Designing a minibinder for an Agaricineae nucleotidyl transferase domain protein

The target is the polymerase nucleotidyl transferase domain-containing protein from Agaricineae.

Target sequence: MSALTLEDIHAVARVTISLLSECGIVSCLVGSAAGSEHGISRVPNDVDILALAHDLKQQDMKDLLVQKDSRFSLEKPASNPNASYFVLRYCISGPSEKFCHVDVFLPGMIHLPYIPPDRIVHSPSTGLPVMPFFPVLLHKIQAWLTHRASPKEHARIKQVNDVQDIQELLDIAMASDKVKLEDHLWLPQWFREEAVESIPQFTAAYPETSDSWKGIGFSNNNQ

Starting binder sequence: SEEERREAYERFLQFQKKRYGDNLVPYIKFMLDNFGASDLFTGDTIDLDQFIDILDHFDYLDNPA

In silico complex, binder last:
């Protein structure tokens, strides 16, 4: 499978978000694609979308995308052909065949918070709607915890990427001096509480980040 | 080894129980409903292997190779 470029990621994200918008569904980038728009150096491997749909389930949105554009397809994950779920992917036209995995999430799935539409930011370089910087940073902590605890080796290996991404986001936050917990109380209480409980685990493993988290407004209750 | 796999799965389950507390069952039901797999939850029980497969979706790690 040919490696995806950042241009490929942006093109797939734009099609996905545009099609959801045609159906009246507001959406934004999350995950590594959102991190890239906020300045993470790593090129994402897939497109992750938070969709603000109230009456639809994840499978409904995947079905909708396949209906609207034949370049989308549903497949069982290769690592588990007996999975109870399908993976959505997009076929990228070009001189060689490429596929991009696309994941559409609802608020509450995989620790993702609801984001009010007026809080969604637009990337100055791409114009794409993106989850704001602060929840992207906090969500990376949850990804790190999940990978760290995973019973699957290939998942545990991804901790290296999570740590690098978190450290880069912390550097960006410190350079701006405008990233503060007190300015983000509009985020759901459960999401903020998960961060308070989770960040000490990260600082215990990576104590060099402790001052950065304190600067953002998190107490270091090292145990 | 099979023993090592079972031990890793048990540690992961204990981690999720600690992380969610009383909210673990509601969270599993929410995830199953979103995947269209609500019938996999029988009362307060679910097949452990299927539970782990659902949780693996969290990290997007089961991409086709």
């Amino acid at each position: 499978m040919s490696a995806l470029t950042l241009e490929d990621i942006h093109a797939v994200a734009r099609v996905t978000i545009s099609l959801l918008s045609e159906c009246g569904i507001v959406s934004c980038l999350v995950g590594s694609a959102a991190g890239s728009e906020h300045g993470i150096s790593r090129v994402p491997n897939d497109v992750d979308i938070l969709a603000l749909a109230h009456d639809l389930k994840q499978q409904d949105m995947k079905d909708l995308l396949v209906q609207k554009d034949s370049r989308f397809s549903l497949e069982k994950p290769a690592s588990n052909p007996n999975a109870s779920y399908f993976v959505l992917r997009y076929c990228i036209s070009g001189p060689s065949e490429k596929f991009c995995h696309v994941d559409v999430f609802l608020p509450g799935m995989i620790h993702l918070p609801y984001i009010p539409p007026d809080r969604i930011v637009h990337s100055p370089s791409t114009g794409l709607p993106v989850m704001p910087f602060f929840p992207v940073l906090l969500h990376k902590i949850q990804a790190w915890l999940t990978h760290r605890a995973s019973p699957k080796e290939h998942a545990r290996i991804k901790q290296v990427n999570d740590v690098q991404d978190i450290q880069e986001l912390l550097d960006i936050a410190m350079a701006s001096d405008k990233v503060k917990l007190e300015d983000h109380l509009w985020l759901p209480q459960w999401f903020r509480e998960e961060a308070v409980e989770s960040i000490p685990q990260f600082t215990a493993a990576y104590p060099e980040t402790s001052d950065s988290w304190k600067g953002i407004g998190f107490s270091n209750n090292n145990q | 080894s099979e023993e090592e796999r079972r031990e890793a799965y048990e540690r992961f389950l204990q981690f999720q129980k600690k992380r969610y507390g009383d909210n673990l069952v509601p969270y599993i039901k929410f995830m199953l409903d979103n995947f269209g797999a609500s019938d996999l939850f029988t009362g307060d029980t679910i097949d452990l292997d299927q539970f782990i497969d659902i949780l693996d979706h969290f990290d997007y790690l089961d991409n086709p190779a």

All structures and outcomes described here are predictions from a structural model, and none has been verified by measurement.

Suppose the first candidate changes the binder's Tyr9 to Val and Met31 to Trp. What happens to binding?

Prediction: Binding is expected to decrease. Helix 1 loses an aromatic ring and helix 2 gains a bulky one. Neither this candidate nor the starting binder can be placed reliably on the target, so contacts cannot explain the result. The starting binder remains the parent sequence, the best design so far and the basis for the next candidate.

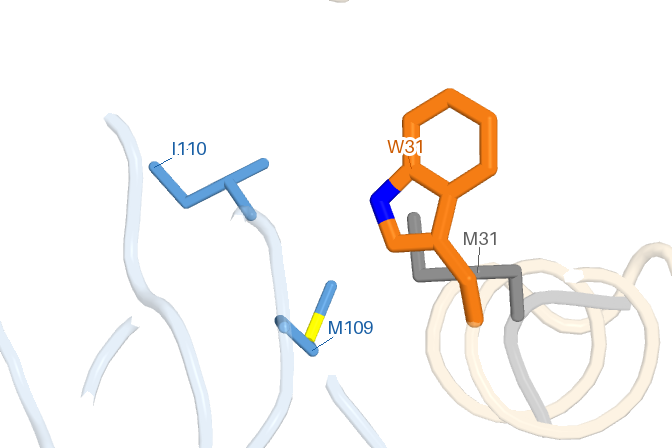
Met31 to Trp near target Met109 and Ile110, with the old side chain in gray, the new one in orange and target residues in blue. Here and below, any dashes link polar atoms that lie close in one sampled model; the text follows the consensus of the predictions, so the two can differ.

Do Asn34 to Ile and Ile54 to Gln make a better or a worse binder?

Prediction: A worse binder, as modelled. A polar side chain in helix 2 becomes branched and hydrophobic, while helix 3 undergoes the reverse change. There is still no dependable binding arrangement to interpret, and both substitutions are dropped.

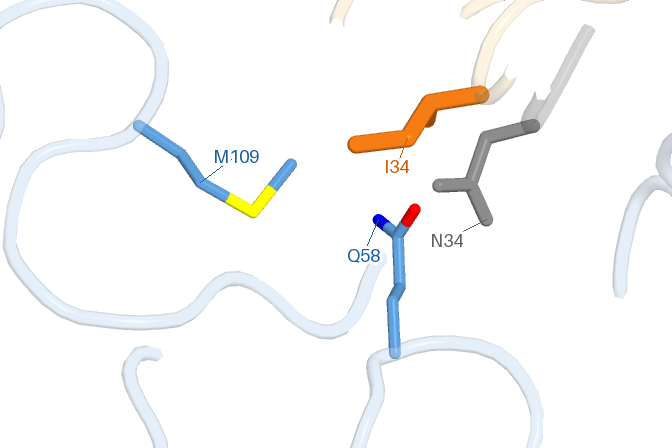
Asn34 to Ile near target Gln58 and Met109, with the old binder laid onto the new pose.

Would a candidate with Tyr9 to Met and Tyr27 to Glu bind better or worse than the parent sequence?

Prediction: Worse, by computation, so the parent sequence stands. Helices 1 and 2 each lose an aromatic ring, but the binder's placement remains too uncertain to reveal a cause.

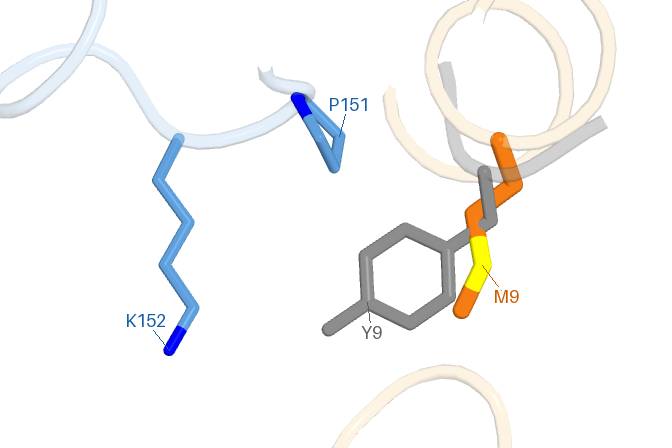
Tyr9 to Met near target Pro151 and Lys152.

If the binder carried Phe35 to Tyr and Ala65 to Ile, would its binding get stronger?

Prediction: Yes, predicted binding gets far stronger. The binder now takes a defined position, with Tyr35 in helix 2 resting against target Gln58. The added hydroxyl may suit that polar neighbor. Ile65, at the end of the terminal loop, makes no consistent contact, but neither substitution can be credited alone. Both enter the parent sequence.

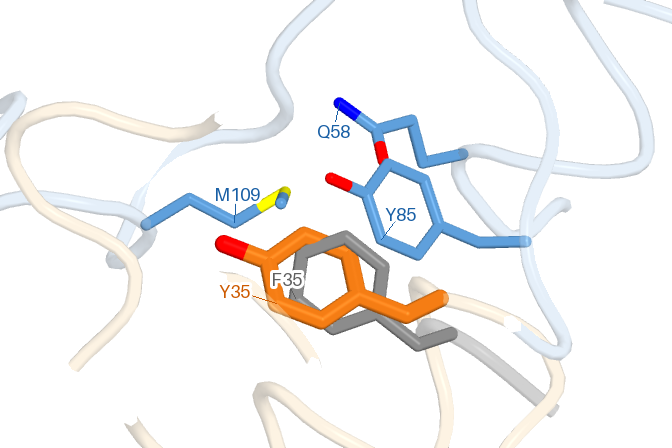
Phe35 to Tyr near target Gln58, Tyr85 and Met109.

Might a candidate with Asp56 to Asn and Phe58 to Arg bind more poorly?

Prediction: Yes, poorer binding is expected. Asp56 in helix 3 forms a salt bridge with target Lys152, whereas neutral Asn56 makes a backbone hydrogen bond to target Asn80. In the following loop, Arg58 lies against target Tyr85 as the phenylalanine does. Binder His57 loses contacts with target Asn80, Ala83 and Ser84. These local losses may outweigh new packing elsewhere, and the candidate is set aside.

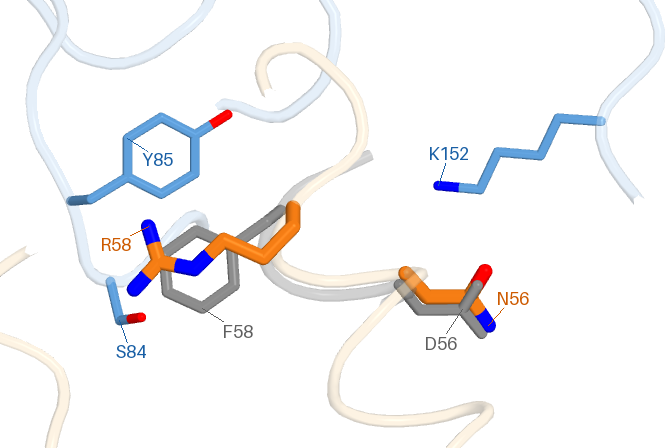
Phe58 to Arg and Asp56 to Asn near target Ser84, Tyr85 and Lys152.

Is a candidate with Phe58 to Met and Asp59 to Thr a weaker or stronger partner for the target?

Prediction: Far weaker, according to the model. Met58 gives up the ring's packing against target Tyr85 and only grazes target Ile110. Thr59 meets target Thr146 in place of the salt bridge to target Lys152. The binder shifts, and its His57 again loses contacts. Removing an aromatic and a charged contact together may unseat this loop, despite a new bridge from binder Asp53 to target Lys152. Neither substitution is kept.

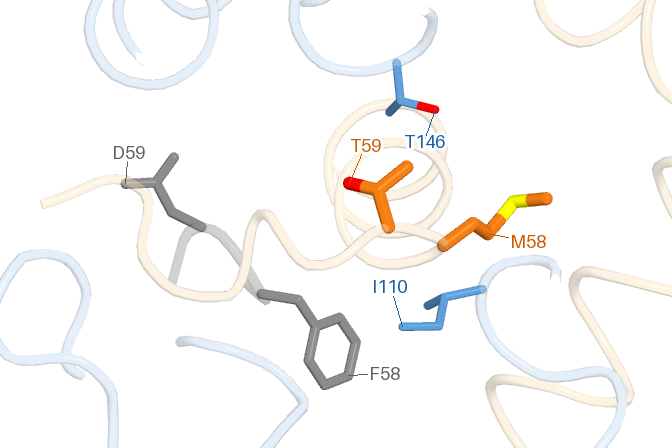
Asp59 to Thr and Phe58 to Met near target Ile110 and Thr146, with the old binder laid onto the new pose.

What happens to binding with Asp33 to Glu and Leu55 to Val?

Prediction: Computed binding stays about the same. Either acid at position 33 in helix 2 forms a salt bridge with target Lys57. In helix 3, Leu55 only brushes target Lys152, and Val55 only brushes target Pro151. Preserving the charge and altering a marginal contact probably costs little. The parent sequence is unchanged.

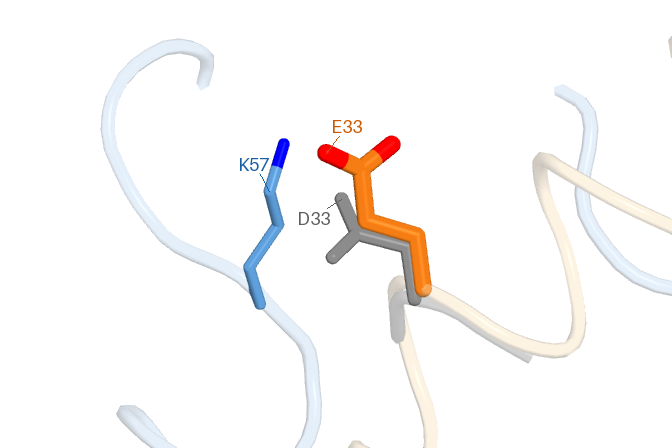
Asp33 to Glu beside target Lys57.

Do Asn34 to Gln and His57 to Asn turn this into a better or a worse binder?

Prediction: A better binder is expected. The longer Gln34 retains packing against target Lys57 and Met109 and hydrogen bonds to the backbone of target Gln58 and Gln59, though it stops packing against Gln58. At the end of helix 3, Asn57 replaces histidine's contacts with target Asn80, Ala83 and Ser84 with a backbone-to-backbone hydrogen bond to Ser84. Binder Ala37 and Leu40 now also reach that serine, and binder Tyr35 meets target Met109. The smaller residue at 57 may let the surfaces fit together better, although some contacts elsewhere disappear. Both substitutions join the parent sequence.

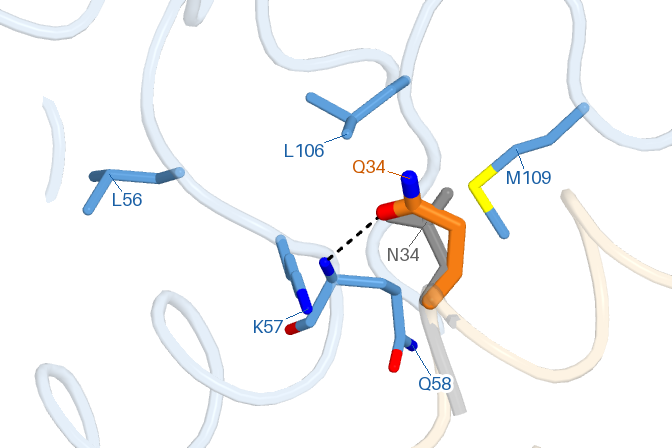
Asn34 to Gln near target Lys57, Gln58 and Met109.

Would a candidate with Tyr35 to Phe and Ile65 to Ala bind better or worse than the new parent sequence?

Prediction: Neither; modelled binding is about the same. Phe35 covers the same target residues as tyrosine: Gln58, Tyr85 and Met109. Ile65, which now lies against target Asp48, Ile110 and His139, gives way to an alanine touching target Phe105. Reversing the pair behind the earlier large gain thus matters little here, perhaps because Gln34 and Asn57 now help position the binder. Tyr35 and Ile65 stay.

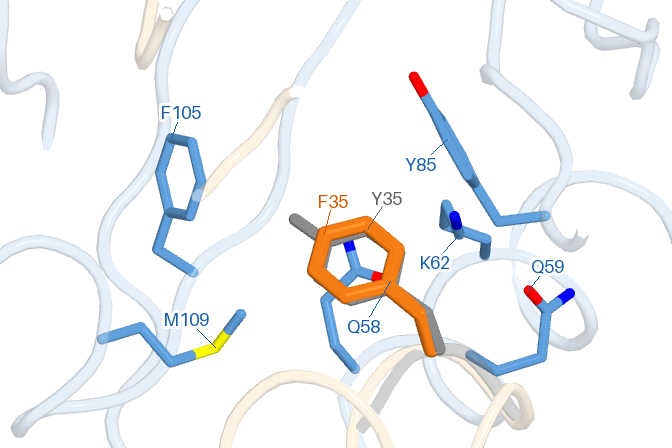
Tyr35 to Phe near target Gln58, Tyr85 and Met109.

If the binder carried Asp33 to Glu and Asp59 to Arg, would it bind more strongly?

Prediction: No, predicted binding stays comparable. This time Glu33 loses the salt bridge to target Lys57. Arg59 gives up aspartate's hydrogen bond to target Tyr85 and bridge to target Lys152, but pairs with target Asp103, albeit near the like charge of target Lys158. The new bridge may offset the losses. Neither substitution is adopted.

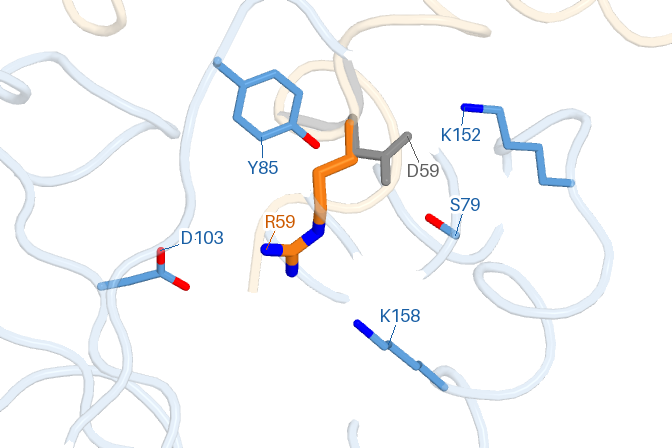
Asp59 to Arg near target Tyr85, Asp103, Lys152 and Lys158.

Might Phe12 to Val and Tyr60 to Leu make binding poorer?

Prediction: Yes, poorer binding is expected. Phe12 in helix 1 spans target Ala149, Ser150 and Pro151, but valine no longer reaches Ala149. In the terminal loop, Leu60 still touches target Tyr85 but loses tyrosine's packing against target Asp103 and Phe105 and its hydrogen bond to Asp103. Smaller aliphatic side chains seem to cover these surfaces less well, so both rings stay.

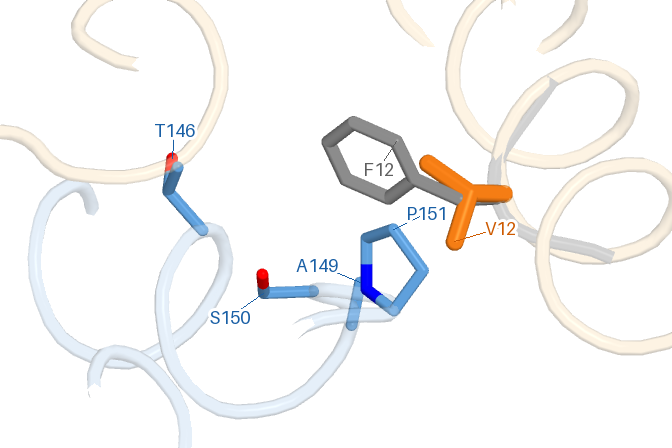
Phe12 to Val near target Thr146, Ala149, Ser150 and Pro151.

Is a candidate with Gln34 to Thr and Asn57 to Ser a weaker or stronger partner?

Prediction: Far weaker, as computed. Thr34 touches target Leu106 and Met109 and bonds to the backbone of target Gln58, but loses target Lys57 and Gln59. Ser57 makes only glancing contacts, without the backbone hydrogen bond to target Ser84. Binder Tyr35 and Asp59 also lose interactions with target Tyr85. Threonine, like the earlier isoleucine, branches close to the backbone and may fit this helical position poorly, though Ser57 could be equally responsible. Both are discarded.

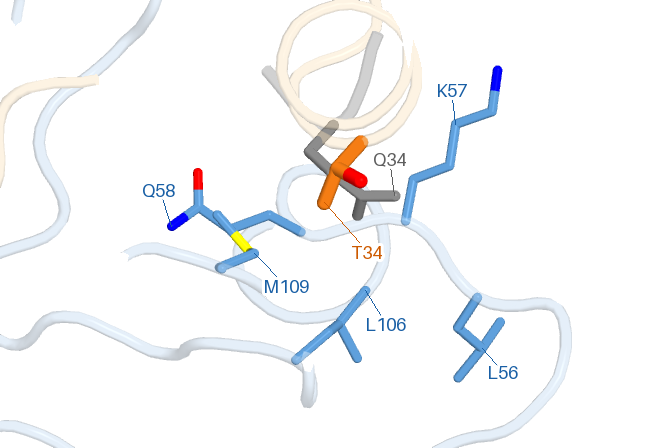
Gln34 to Thr near target Lys57, Gln58, Leu106 and Met109.

Suppose a candidate introduces Gln34 to Asn and Ile65 to Ala. What happens to binding?

Prediction: Binding is expected to stay put. Asn34 preserves the hydrogen bonds to target Gln58 and Gln59, and Ala65 again trades isoleucine's contacts for target Phe105. This hints that Asn57 matters more than Gln34 in their joint gain, although the change at 65 prevents a clean comparison. The parent sequence stands.

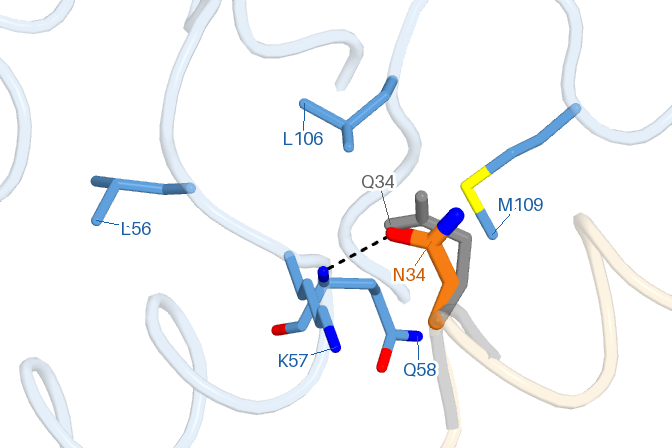
Gln34 to Asn near target Lys57, Gln58 and Met109.

Do Gln34 to Tyr and Ile65 to Trp give a better or a worse binder?

Prediction: Neither; modelled binding stays comparable. Tyr34 loses the bond to target Gln59 but adds packing against target Gln58 and Leu106 and a hydrogen bond to the backbone of target Val104. Trp65 spreads along the target helix from His139 to His147 and hydrogen bonds to His139. Meanwhile binder Phe30 leaves target Gly108, and binder Ala37 and Leu40 leave target Ser84. Gains and losses may cancel, and neither substitution is kept.

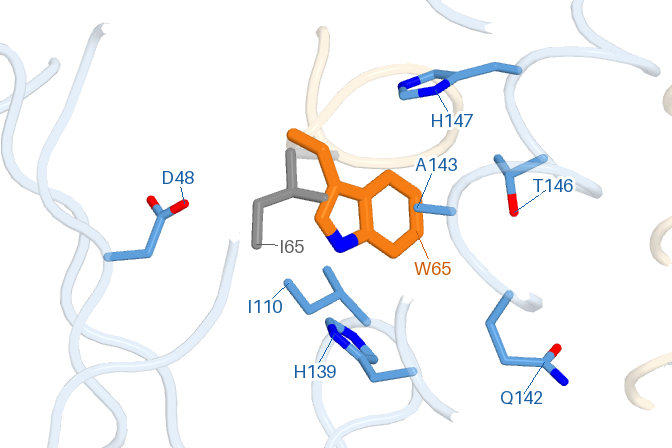
Ile65 to Trp near target Ile110, His139, Gln142, Thr146 and His147.

Would a candidate with Asp62 to Thr and Pro64 to Val bind better or worse than the parent sequence?

Prediction: Worse, according to the model. In the terminal loop, Thr62 lacks aspartate's salt bridge to target Lys152 and hydrogen bond to target Ser150. Val64 keeps proline's contact with target Ile110 but not with target Thr146. Binder Asp59 and Tyr60 also lose hydrogen bonds, suggesting that the charge, proline's rigidity or both help organize the loop. The candidate is dropped.

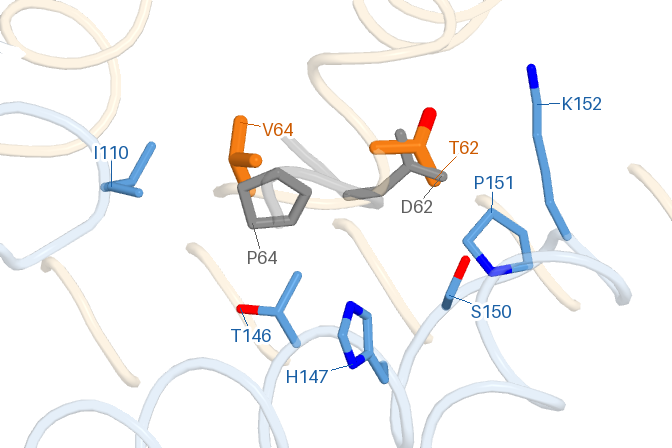
Asp62 to Thr and Pro64 to Val near target Ile110, Thr146, Ser150 and Lys152.

If the binder carried Phe12 to Leu and Asp62 to Glu, would binding get stronger?

Prediction: No, it is expected to weaken. Leu12 loses contact with target Ser150. Glu62 keeps the hydrogen bond to that serine and the bridge to target Lys152, but no longer lies against target Ser150 or Pro151. Binder Leu55 also leaves that proline. Shape appears to matter here alongside charge, and neither substitution is retained.

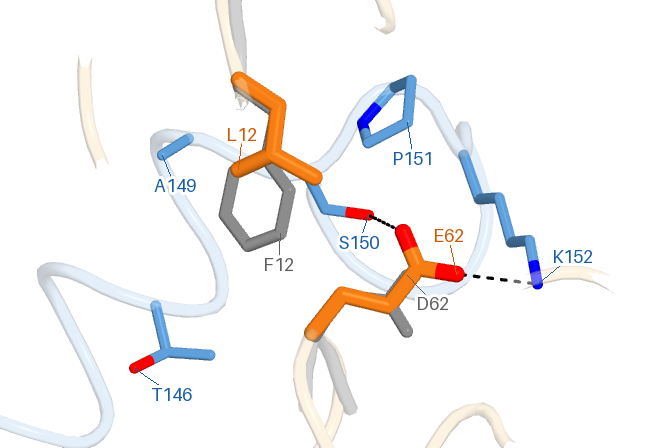
Asp62 to Glu and Phe12 to Leu near target Ala149, Ser150, Pro151 and Lys152.

The best design overall carries Asn34 to Gln, Phe35 to Tyr, His57 to Asn and Ala65 to Ile, and is predicted to bind far better than the starting binder.

Final sequence: SEEERREAYERFLQFQKKRYGDNLVPYIKFMLDQYGASDLFTGDTIDLDQFIDILDNFDYLDNPI

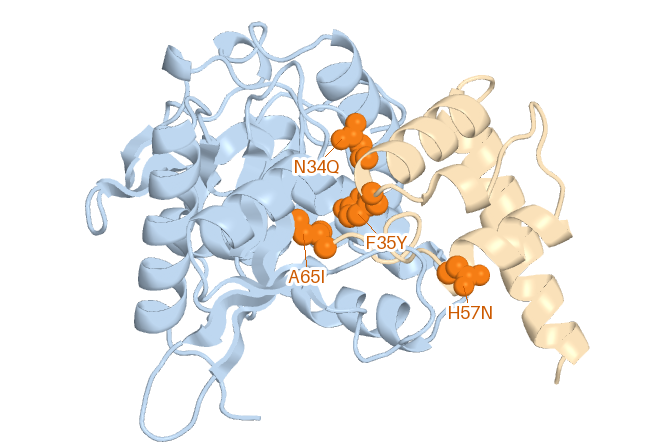
The final complex, with the target in pale blue, the binder in pale orange and side chains that differ from the start as orange spheres.

Against this target, the predictions favor aromatic binder residues at 12, against target Ala149 to Pro151, and at 35, 58 and 60, around target Tyr85. They also favor Asn57 beside target Ser84, Asp62 beside target Ser150 and Lys152, and Pro64 against target Ile110 and Thr146. Binder Arg19 and Tyr20 hydrogen bond to target His111, but their importance is untested. In the final setting, binder position 34 accepts Gln, Asn or Tyr, 35 accepts Tyr or Phe, 59 accepts either Asp or Arg with a salt bridge partner, and 65 tolerates small or large side chains.

Because the substitutions come in pairs, individual preferences remain inferences. With that limit, the predictions favor avoiding Thr or Ile at 34, Ser at 57, loss of the rings at 12, 58 or 60, neutral replacements for the aspartates at 56, 59 or 62, and a longer acid at 62.